A nanobody at this site faces a mixed chemical problem. Greasy side chains lie beside lysines, and helices adjoin loops whose backbone groups need hydrogen-bond partners once water is displaced. The target is a PASTA domain-containing protein from Streptomyces, possibly just one domain of it.

Target sequence: MLNGSKFKISFAGLDLDFAQRLLLKSRLELGTVSKEDCGKDGKPGSVIAVDPHSPKTVSIGDTINLTLCAG

Starting nanobody: QVQLQESGGGSVQPGGSLTLSCAASGYTDSIFTMGWFRQAPGKENEGVAAILSIIDYTTYADSVKGRFTISRDNAKDTVYLRMNSLKPEDTAIYYCASSSVITPTFEDFDYWGQGTQVTVSS

Folding the sequences together gives this model.
Amino acid sequence: MLNGSKFKISFAGLDLDFAQRLLLKSRLELGTVSKEDCGKDGKPGSVIAVDPHSPKTVSIGDTINLTLCAG
Amino acid sequence: QVQLQESGGGSVQPGGSLTLSCAASGYTDSIFTMGWFRQAPGKENEGVAAILSIIDYTTYADSVKGRFTISRDNAKDTVYLRMNSLKPEDTAIYYCASSSVITPTFEDFDYWGQGTQVTVSS
Repeated sequence: MLNGSKFKISFAGLDLDFAQRLLLKSRLELGTVSKEDCGKDGKPGSVIAVDPHSPKTVSIGDTINLTLCAG
Repeated sequence: QVQLQESGGGSVQPGGSLTLSCAASGYTDSIFTMGWFRQAPGKENEGVAAILSIIDYTTYADSVKGRFTISRDNAKDTVYLRMNSLKPEDTAIYYCASSSVITPTFEDFDYWGQGTQVTVSS
């Protein structure tokens, strides 16, 4: 049974595989995955944006969109 | 709202071991990450180890990997820091901290204990 608890997430800097594991274990759903330029200092494939993310709250079952570093 | 109480600090010789404990009380349903930080005299506060309560994911500072182990008691709102092979540079005040943010980093910790002293000297 979902208890309706609200919490916050912060996954920036993670690779996609790890971010997906955290979403699963946090009982959240993966939404869109997009790519954006992140400059020459960025690590391709890493998560550079999470929506929603801290300080916004989420609940079990919410959909989380990720933006990855394209390189 | 959340209270954190550290224990287990003390003095040991180099190569010795200590285990720190941190008991959480209050509104503990909001705790998703617990961790340990330390601050040596004249230095910045630094993250040491953290554990995410909803998964068995742990993270460590490079300076303590292989020597320190964070763990938690599932039956209690308690986390432990087992410190082995202690060095003089591990001397610091150790703080327990908790977060309502699910994150594998040392960012966004909300509540802090009062600290417990660990001293490693000959």

Residues are numbered sequentially along each chain, not by an antibody scheme. All structures and outcomes are computed rather than measured, with each effect judged by comparing predicted interfaces.

At the start, the binder's CDR3 runs along the target loop from Phe7 to Phe11 and reaches target Leu14, Phe18 and Leu22. CDR2 rests against the target's helical Phe18, Leu22 and Lys25, while CDR1 meets target Phe7. Each variant is compared with the parent, the best design so far.

## Aspartate at 100

What happens when S100D puts a negative charge into CDR3?

Result: By the model, binding is about as likely as before, and the parent stays. Ser100 only grazes target Phe7 and Lys8, whereas aspartate forms a salt bridge with that lysine. Binder Ile102 meanwhile loses contact with target Phe11. The new charge pair may only just repay the cost of shedding water.

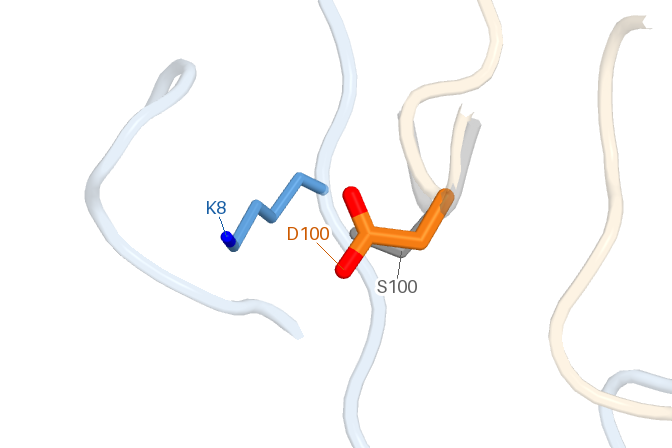
S100D beside target Lys8, with the old side chain gray, the new one orange and the target blue. These views use one predicted model apiece and draw its polar contacts as dashes; the discussion ignores those that don't recur across predictions.

## Leucine at 32

Can F32L replace an aromatic ring in CDR1 with a smaller hydrocarbon?

Result: The model finds this variant less likely to bind. Phe32 rests against target Phe7, and with leucine the binder cannot be placed reliably. Ring against ring may provide a fit that greasiness alone does not.

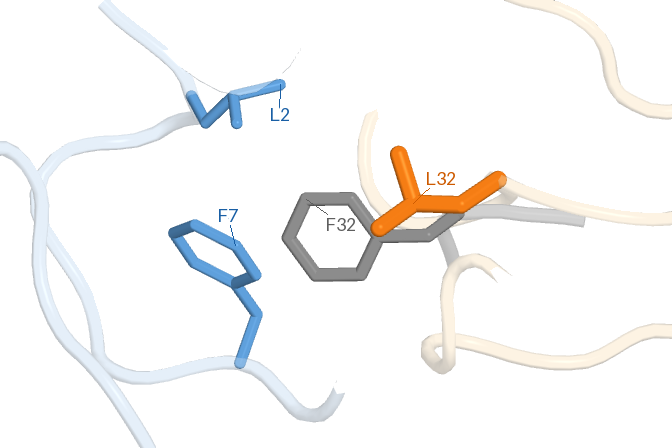
F32L with target Leu2 and Phe7.

## Tryptophan at 54

How does CDR2 respond to the extra bulk of I54W?

Result: Binding becomes less likely in the prediction. Ile54 lies against target Lys25, while the tryptophan variant has no dependable binding geometry. The broad, rigid ring may be hard to accommodate.

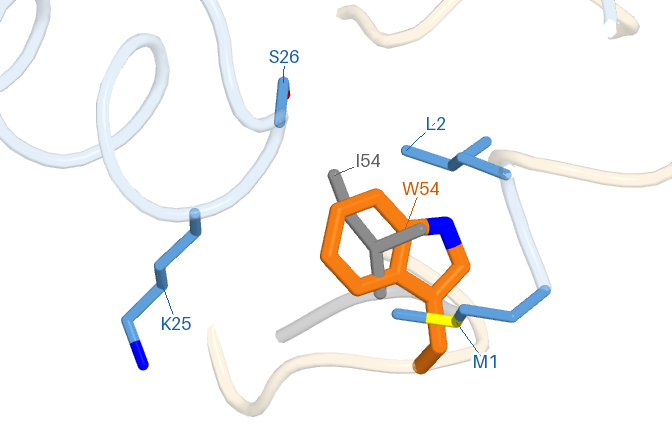
I54W with target Met1, Leu2, Lys25 and Ser26.

## Glutamate at 55

What does an acid do next door, in I55E?

Result: This variant is predicted to be less likely to bind. Ile55 touches target Leu22 and Lys25, and glutamate leaves the binder's placement uncertain. A lysine offers a hydrocarbon stem as well as a charge, and the stem may be what matters here.

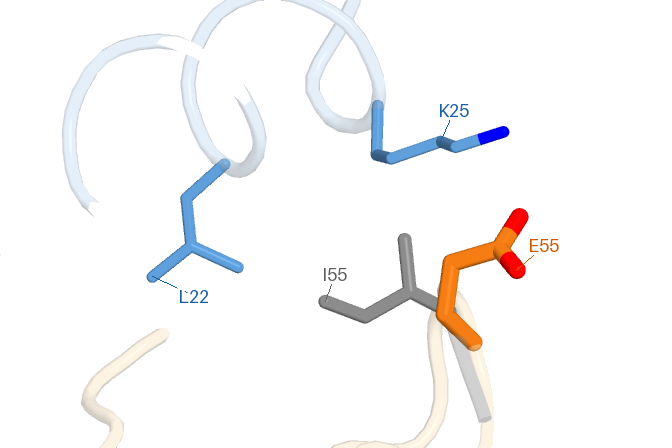
I55E with target Leu22 and Lys25.

## Serine at 54

Suppose I54S makes this CDR2 position small and polar: what follows?

Result: The model again makes binding less likely. Isoleucine's contact with target Lys25 gives way to an unresolved arrangement. Serine plausibly offers too little surface to replace it.

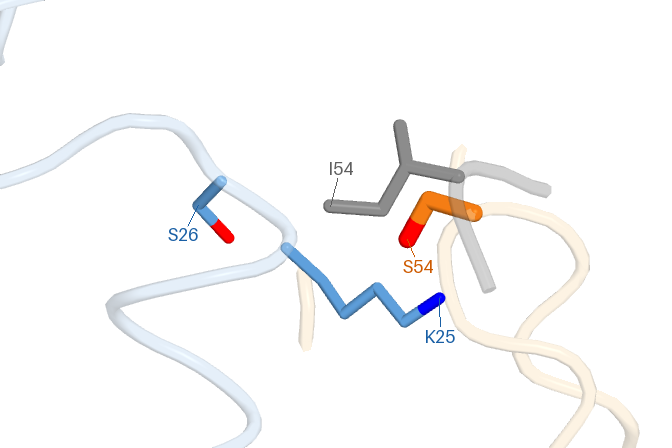
I54S with target Lys25 and Ser26.

## Leucine at 54

Does it matter if I54L simply moves the side chain's branch point?

Result: The modelled likelihood of binding hardly moves, so isoleucine stays. Leucine keeps the contact with target Lys25 and adds target Leu2 and Ser26, while binder Ile102 parts from target Phe11. Touching more residues need not improve an interface.

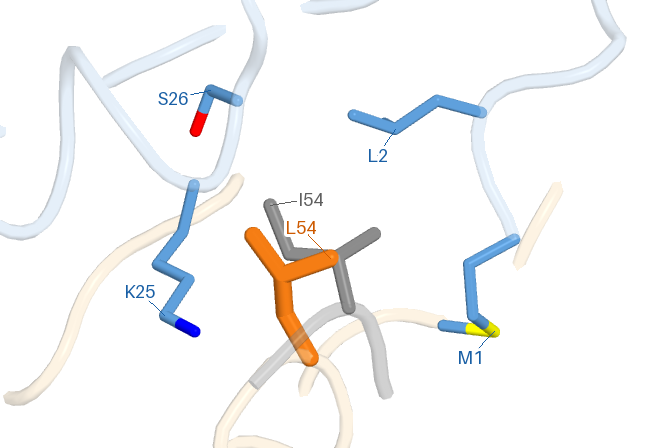
I54L with target Met1, Leu2, Lys25 and Ser26.

## Valine at 103

What comes of T103V, which exchanges a hydroxyl for a methyl in CDR3?

Result: Variant and parent are about equally likely to bind, by the model, and the parent is retained. Thr103 packs against target Ser10 and hydrogen-bonds to its backbone. Valine preserves only the packing, which suggests that shape matters more here than that bond.

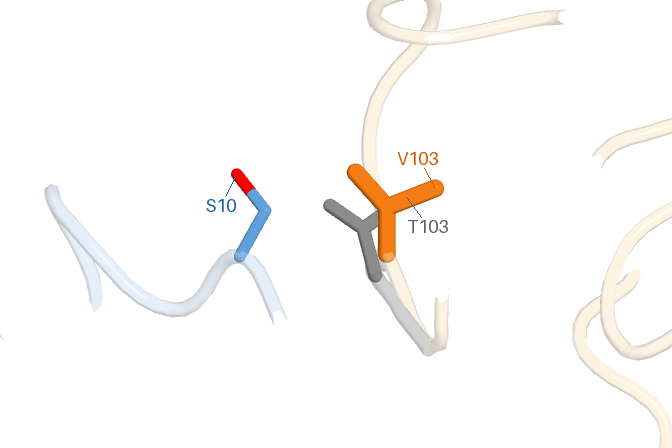
T103V with target Ser10.

## Proline at 102

How does CDR3 take to the backbone constraint of I102P?

Result: Predicted binding becomes far less likely. Ile102 packs against target Phe7 and Phe11, and its backbone hydrogen-bonds to the backbones of target Lys8 and Ser10. No trustworthy complex emerges with proline, which lacks an amide hydrogen and probably disrupts this strand-like pairing.

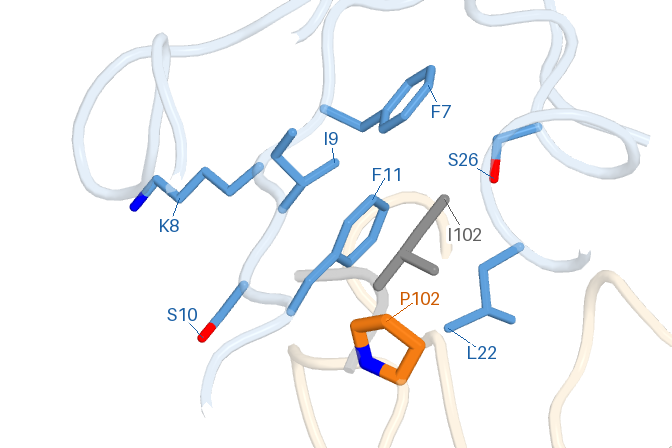
I102P with the target stretch from Phe7 to Phe11, plus target Leu22 and Ser26.

## Glutamate at 108

Is one extra methylene in CDR3, from D108E, enough to matter?

Result: The variant is more likely to bind, by the model, and becomes the parent. Asp108 scarcely reaches target Ser10, whereas glutamate settles against it, although binder Ile102 loses its contact with target Phe11. Since the charge is unchanged, longer reach is the likely benefit.

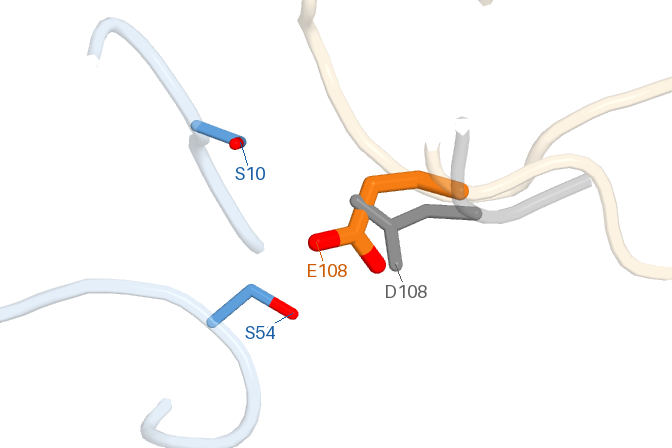
D108E with target Ser10 and Ser54.

## Arginine at 54

What about a long, positively charged side chain in CDR2, through I54R?

Result: The model judges binding more likely, and I54R joins D108E in the parent. Position 54 trades packing on target Lys25 for a hydrogen bond between its backbone and that of target Met1. Binder Ile55 shifts from target Leu22 to Leu2 and Ser26, and binder Tyr57 picks up target Leu22. Because the new bond uses backbone atoms, arginine may act indirectly by reseating CDR2.

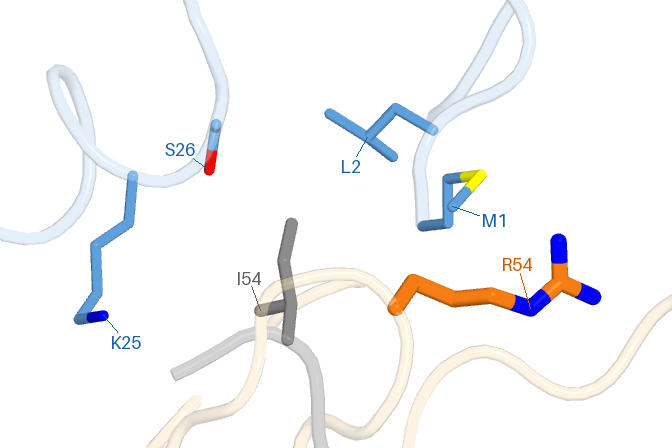
I54R with target Met1, Leu2, Lys25 and Ser26.

## Tyrosine at 53

What does S53Y do by adding a ring to CDR2?

Result: It leaves the design less likely to bind in the model. Ser53 just brushes target Met1, and tyrosine finds no lasting partner. Binder Arg54 loses its bond to target Met1, and binder Ile55 leaves target Leu2, so the bulk seems to unsettle its neighbours.

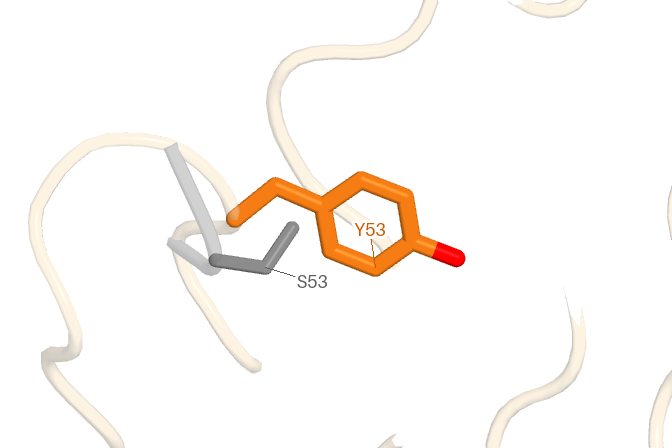
S53Y, with no target residue near enough to draw.

## Glutamine at 55

How does a neutral amide fare in CDR2, with I55Q?

Result: Binding is far less likely, according to the model. Ile55 packs against target Leu2, Lys25 and Ser26, while glutamine packs against target Leu22 and Lys25 and hydrogen-bonds to Ser26. Binder Arg54 loses its bond to target Met1, and binder Tyr57 loses target Leu22 and Lys25. Together with I55E, this suggests that a nonpolar side chain here holds the loop in place.

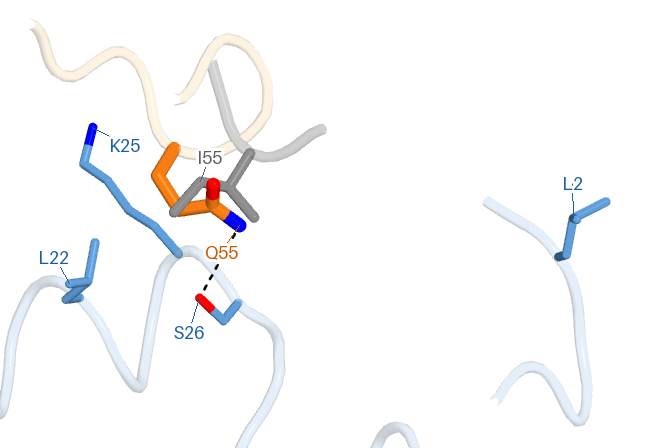
I55Q with target Leu2, Leu22, Lys25 and Ser26.

## Arginine at 57

Can Y57R substitute a positive charge for a CDR2 aromatic?

Result: The prediction is a design far less likely to bind. Tyr57 covers target Phe18, Leu22 and Lys25, and the arginine variant cannot be positioned with confidence. A charged group probably suits this greasy helical face poorly, especially beside a lysine.

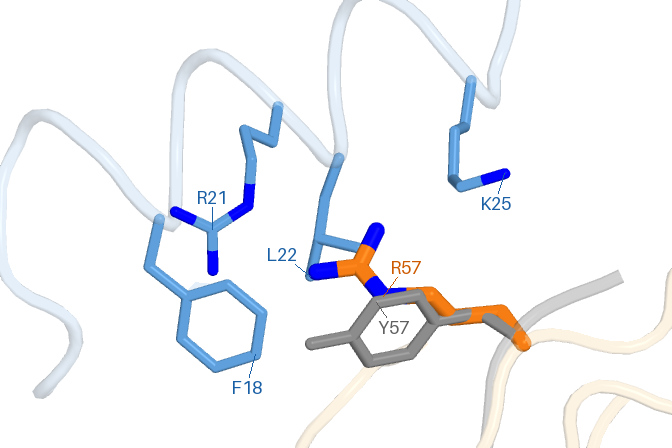
Y57R laid onto the parent's pose, with target Phe18, Arg21, Leu22 and Lys25.

## Valine at 104

What changes when P104V replaces a CDR3 proline with a similarly sized hydrophobe?

Result: The model rates binding far less likely. Pro104 nestles among target Phe11, Leu14, Phe18 and Leu22. Valine keeps all but Phe11, and binder Ser100 loses a hydrogen bond to target Lys8. These changes look modest for so large an effect, so proline's hold on the loop's shape may also matter.

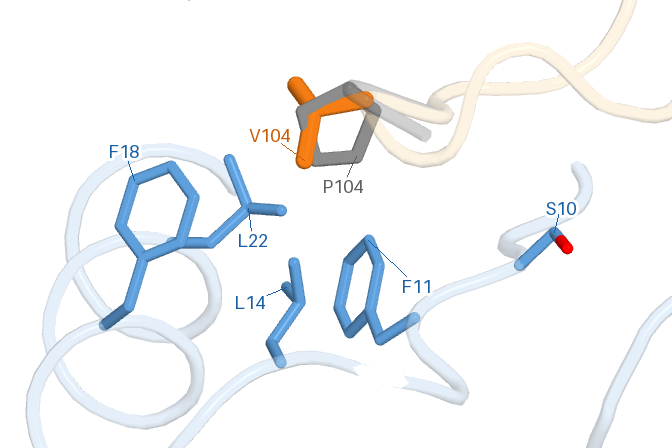
P104V with target Ser10, Phe11, Leu14, Phe18 and Leu22.

## Lysine at 102

What happens with I102K, which keeps the backbone amide in CDR3 but adds a charge?

Result: By the model, this variant is far less likely to bind. In the current parent, Ile102 again touches both target Phe7 and Phe11 while pairing with the target backbone. Lysine yields no reliable arrangement, presumably because burying a charge by those rings is costly.

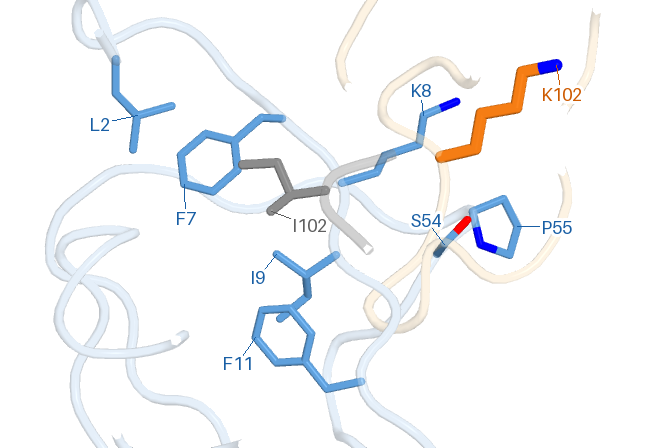
I102K laid onto the parent's pose, with target residues including Phe7, Lys8, Ile9 and Phe11.

## Proline at 32

How does CDR1 respond to F32P?

Result: The design becomes far less likely to bind in the prediction. Phe32's contact with target Phe7 is replaced by no clear binding mode. Like leucine, proline removes the aromatic ring, and its backbone restriction may explain the larger setback.

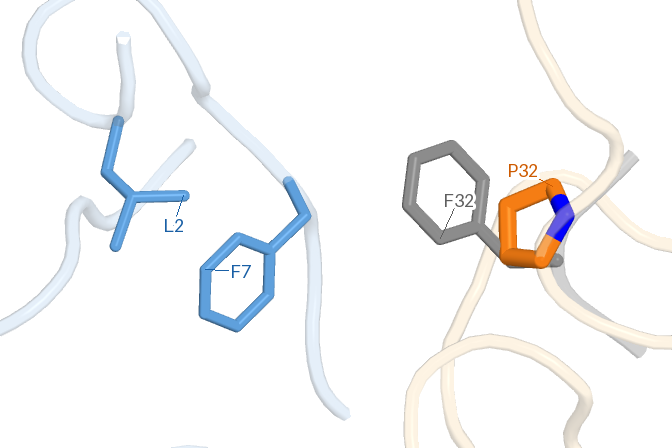
F32P with target Leu2 and Phe7.

## Isoleucine at 53

Does a branched hydrocarbon, from S53I, suit this part of CDR2?

Result: Binding comes out less likely in the model. Serine's faint touch on target Met1 gives way to no stable contact. As with tyrosine, binder Arg54 loses its bond to target Met1 and binder Ile55 loses target Leu2, suggesting that position 53 needs to stay small.

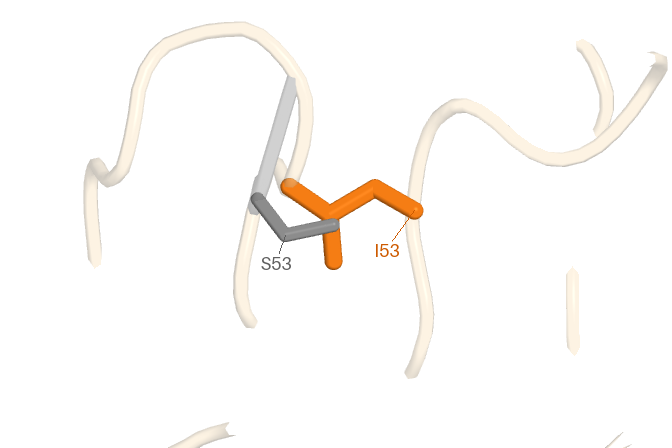
S53I, with no target residue close enough to show.

## Arginine at 107

What follows when E107R reverses a charge in CDR3?

Result: The variant is far more likely to bind, by the model, and becomes the parent. Glu107 has no consistent target partner, whereas arginine hydrogen-bonds to the backbone of target Ala12. Arginine can donate to a carbonyl oxygen as a carboxylate cannot, though the change in charge may contribute too.

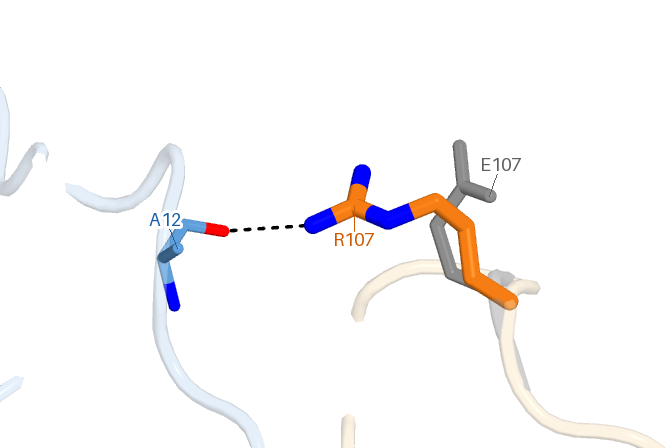
E107R with target Ala12.

## Leucine at 54 in a new setting

Leucine matched isoleucine here earlier, so what does R54L do now?

Result: It makes predicted binding far less likely, and arginine stays. Arg54 both packs against target Met1 and bonds to its backbone, while leucine touches target Met1 and Leu2 without that bond. Binder Phe32 gains target Leu2, but binder Ile55 loses target Leu2 and Ser26, and binder Tyr57 loses target Leu22. This undoes much of what came with I54R, supporting the idea that arginine seats the whole loop.

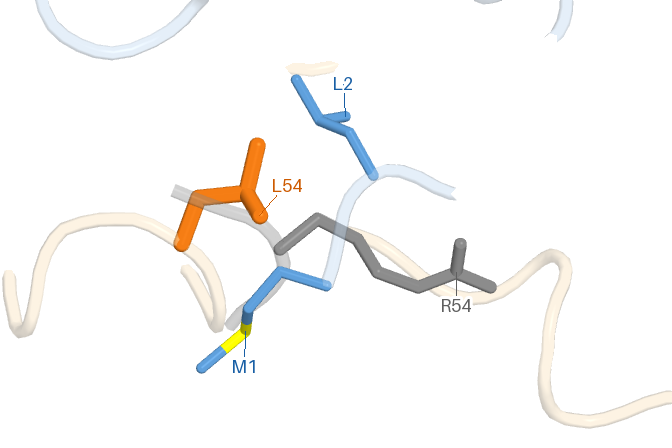
R54L with target Met1 and Leu2.

## What this target wants

The best design carries I54R/E107R/D108E. By the model it is far more likely to bind than the starting nanobody, and its interface is predicted with confidence.

Final sequence: QVQLQESGGGSVQPGGSLTLSCAASGYTDSIFTMGWFRQAPGKENEGVAAILSRIDYTTYADSVKGRFTISRDNAKDTVYLRMNSLKPEDTAIYYCASSSVITPTFREFDYWGQGTQVTVSS

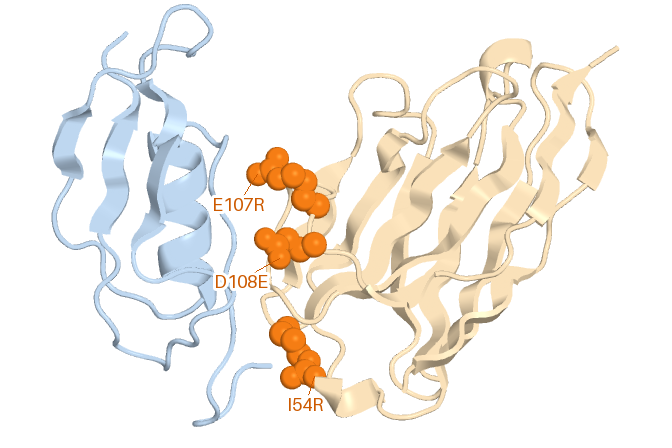
The final complex, with the target pale blue, the binder pale orange and the side chains of I54R/E107R/D108E as orange spheres.

The predictions favor a hydrophobic core built around backbone pairing. In CDR3, Val101 lies along the target loop, Ile102 pairs with the backbone of target Lys8 and Ser10 while covering Phe7 and Phe11, and Pro104 fits where that loop meets the helix. The binder also does best with aromatics at 32 and 57, facing target Phe7 and the helical surface respectively, and with nonpolar isoleucine at 55.

Around this core, the predictions favor long polar side chains on the binder: Arg54 beside target Met1, Arg107 reaching the backbone of target Ala12, and Glu108, which in the final complex hydrogen-bonds to target Ser10 and Ser54. Binder positions 100 and 103 tolerate aspartate and valine respectively, without gain.

They disfavor bulk at binder position 53, polar replacements at 55, positive charge at 57 or 102, loss of the aromatic ring at 32, proline at 102 and loss of proline at 104. A new hydrogen bond or salt bridge is best judged together with what it does to the neighbouring contacts.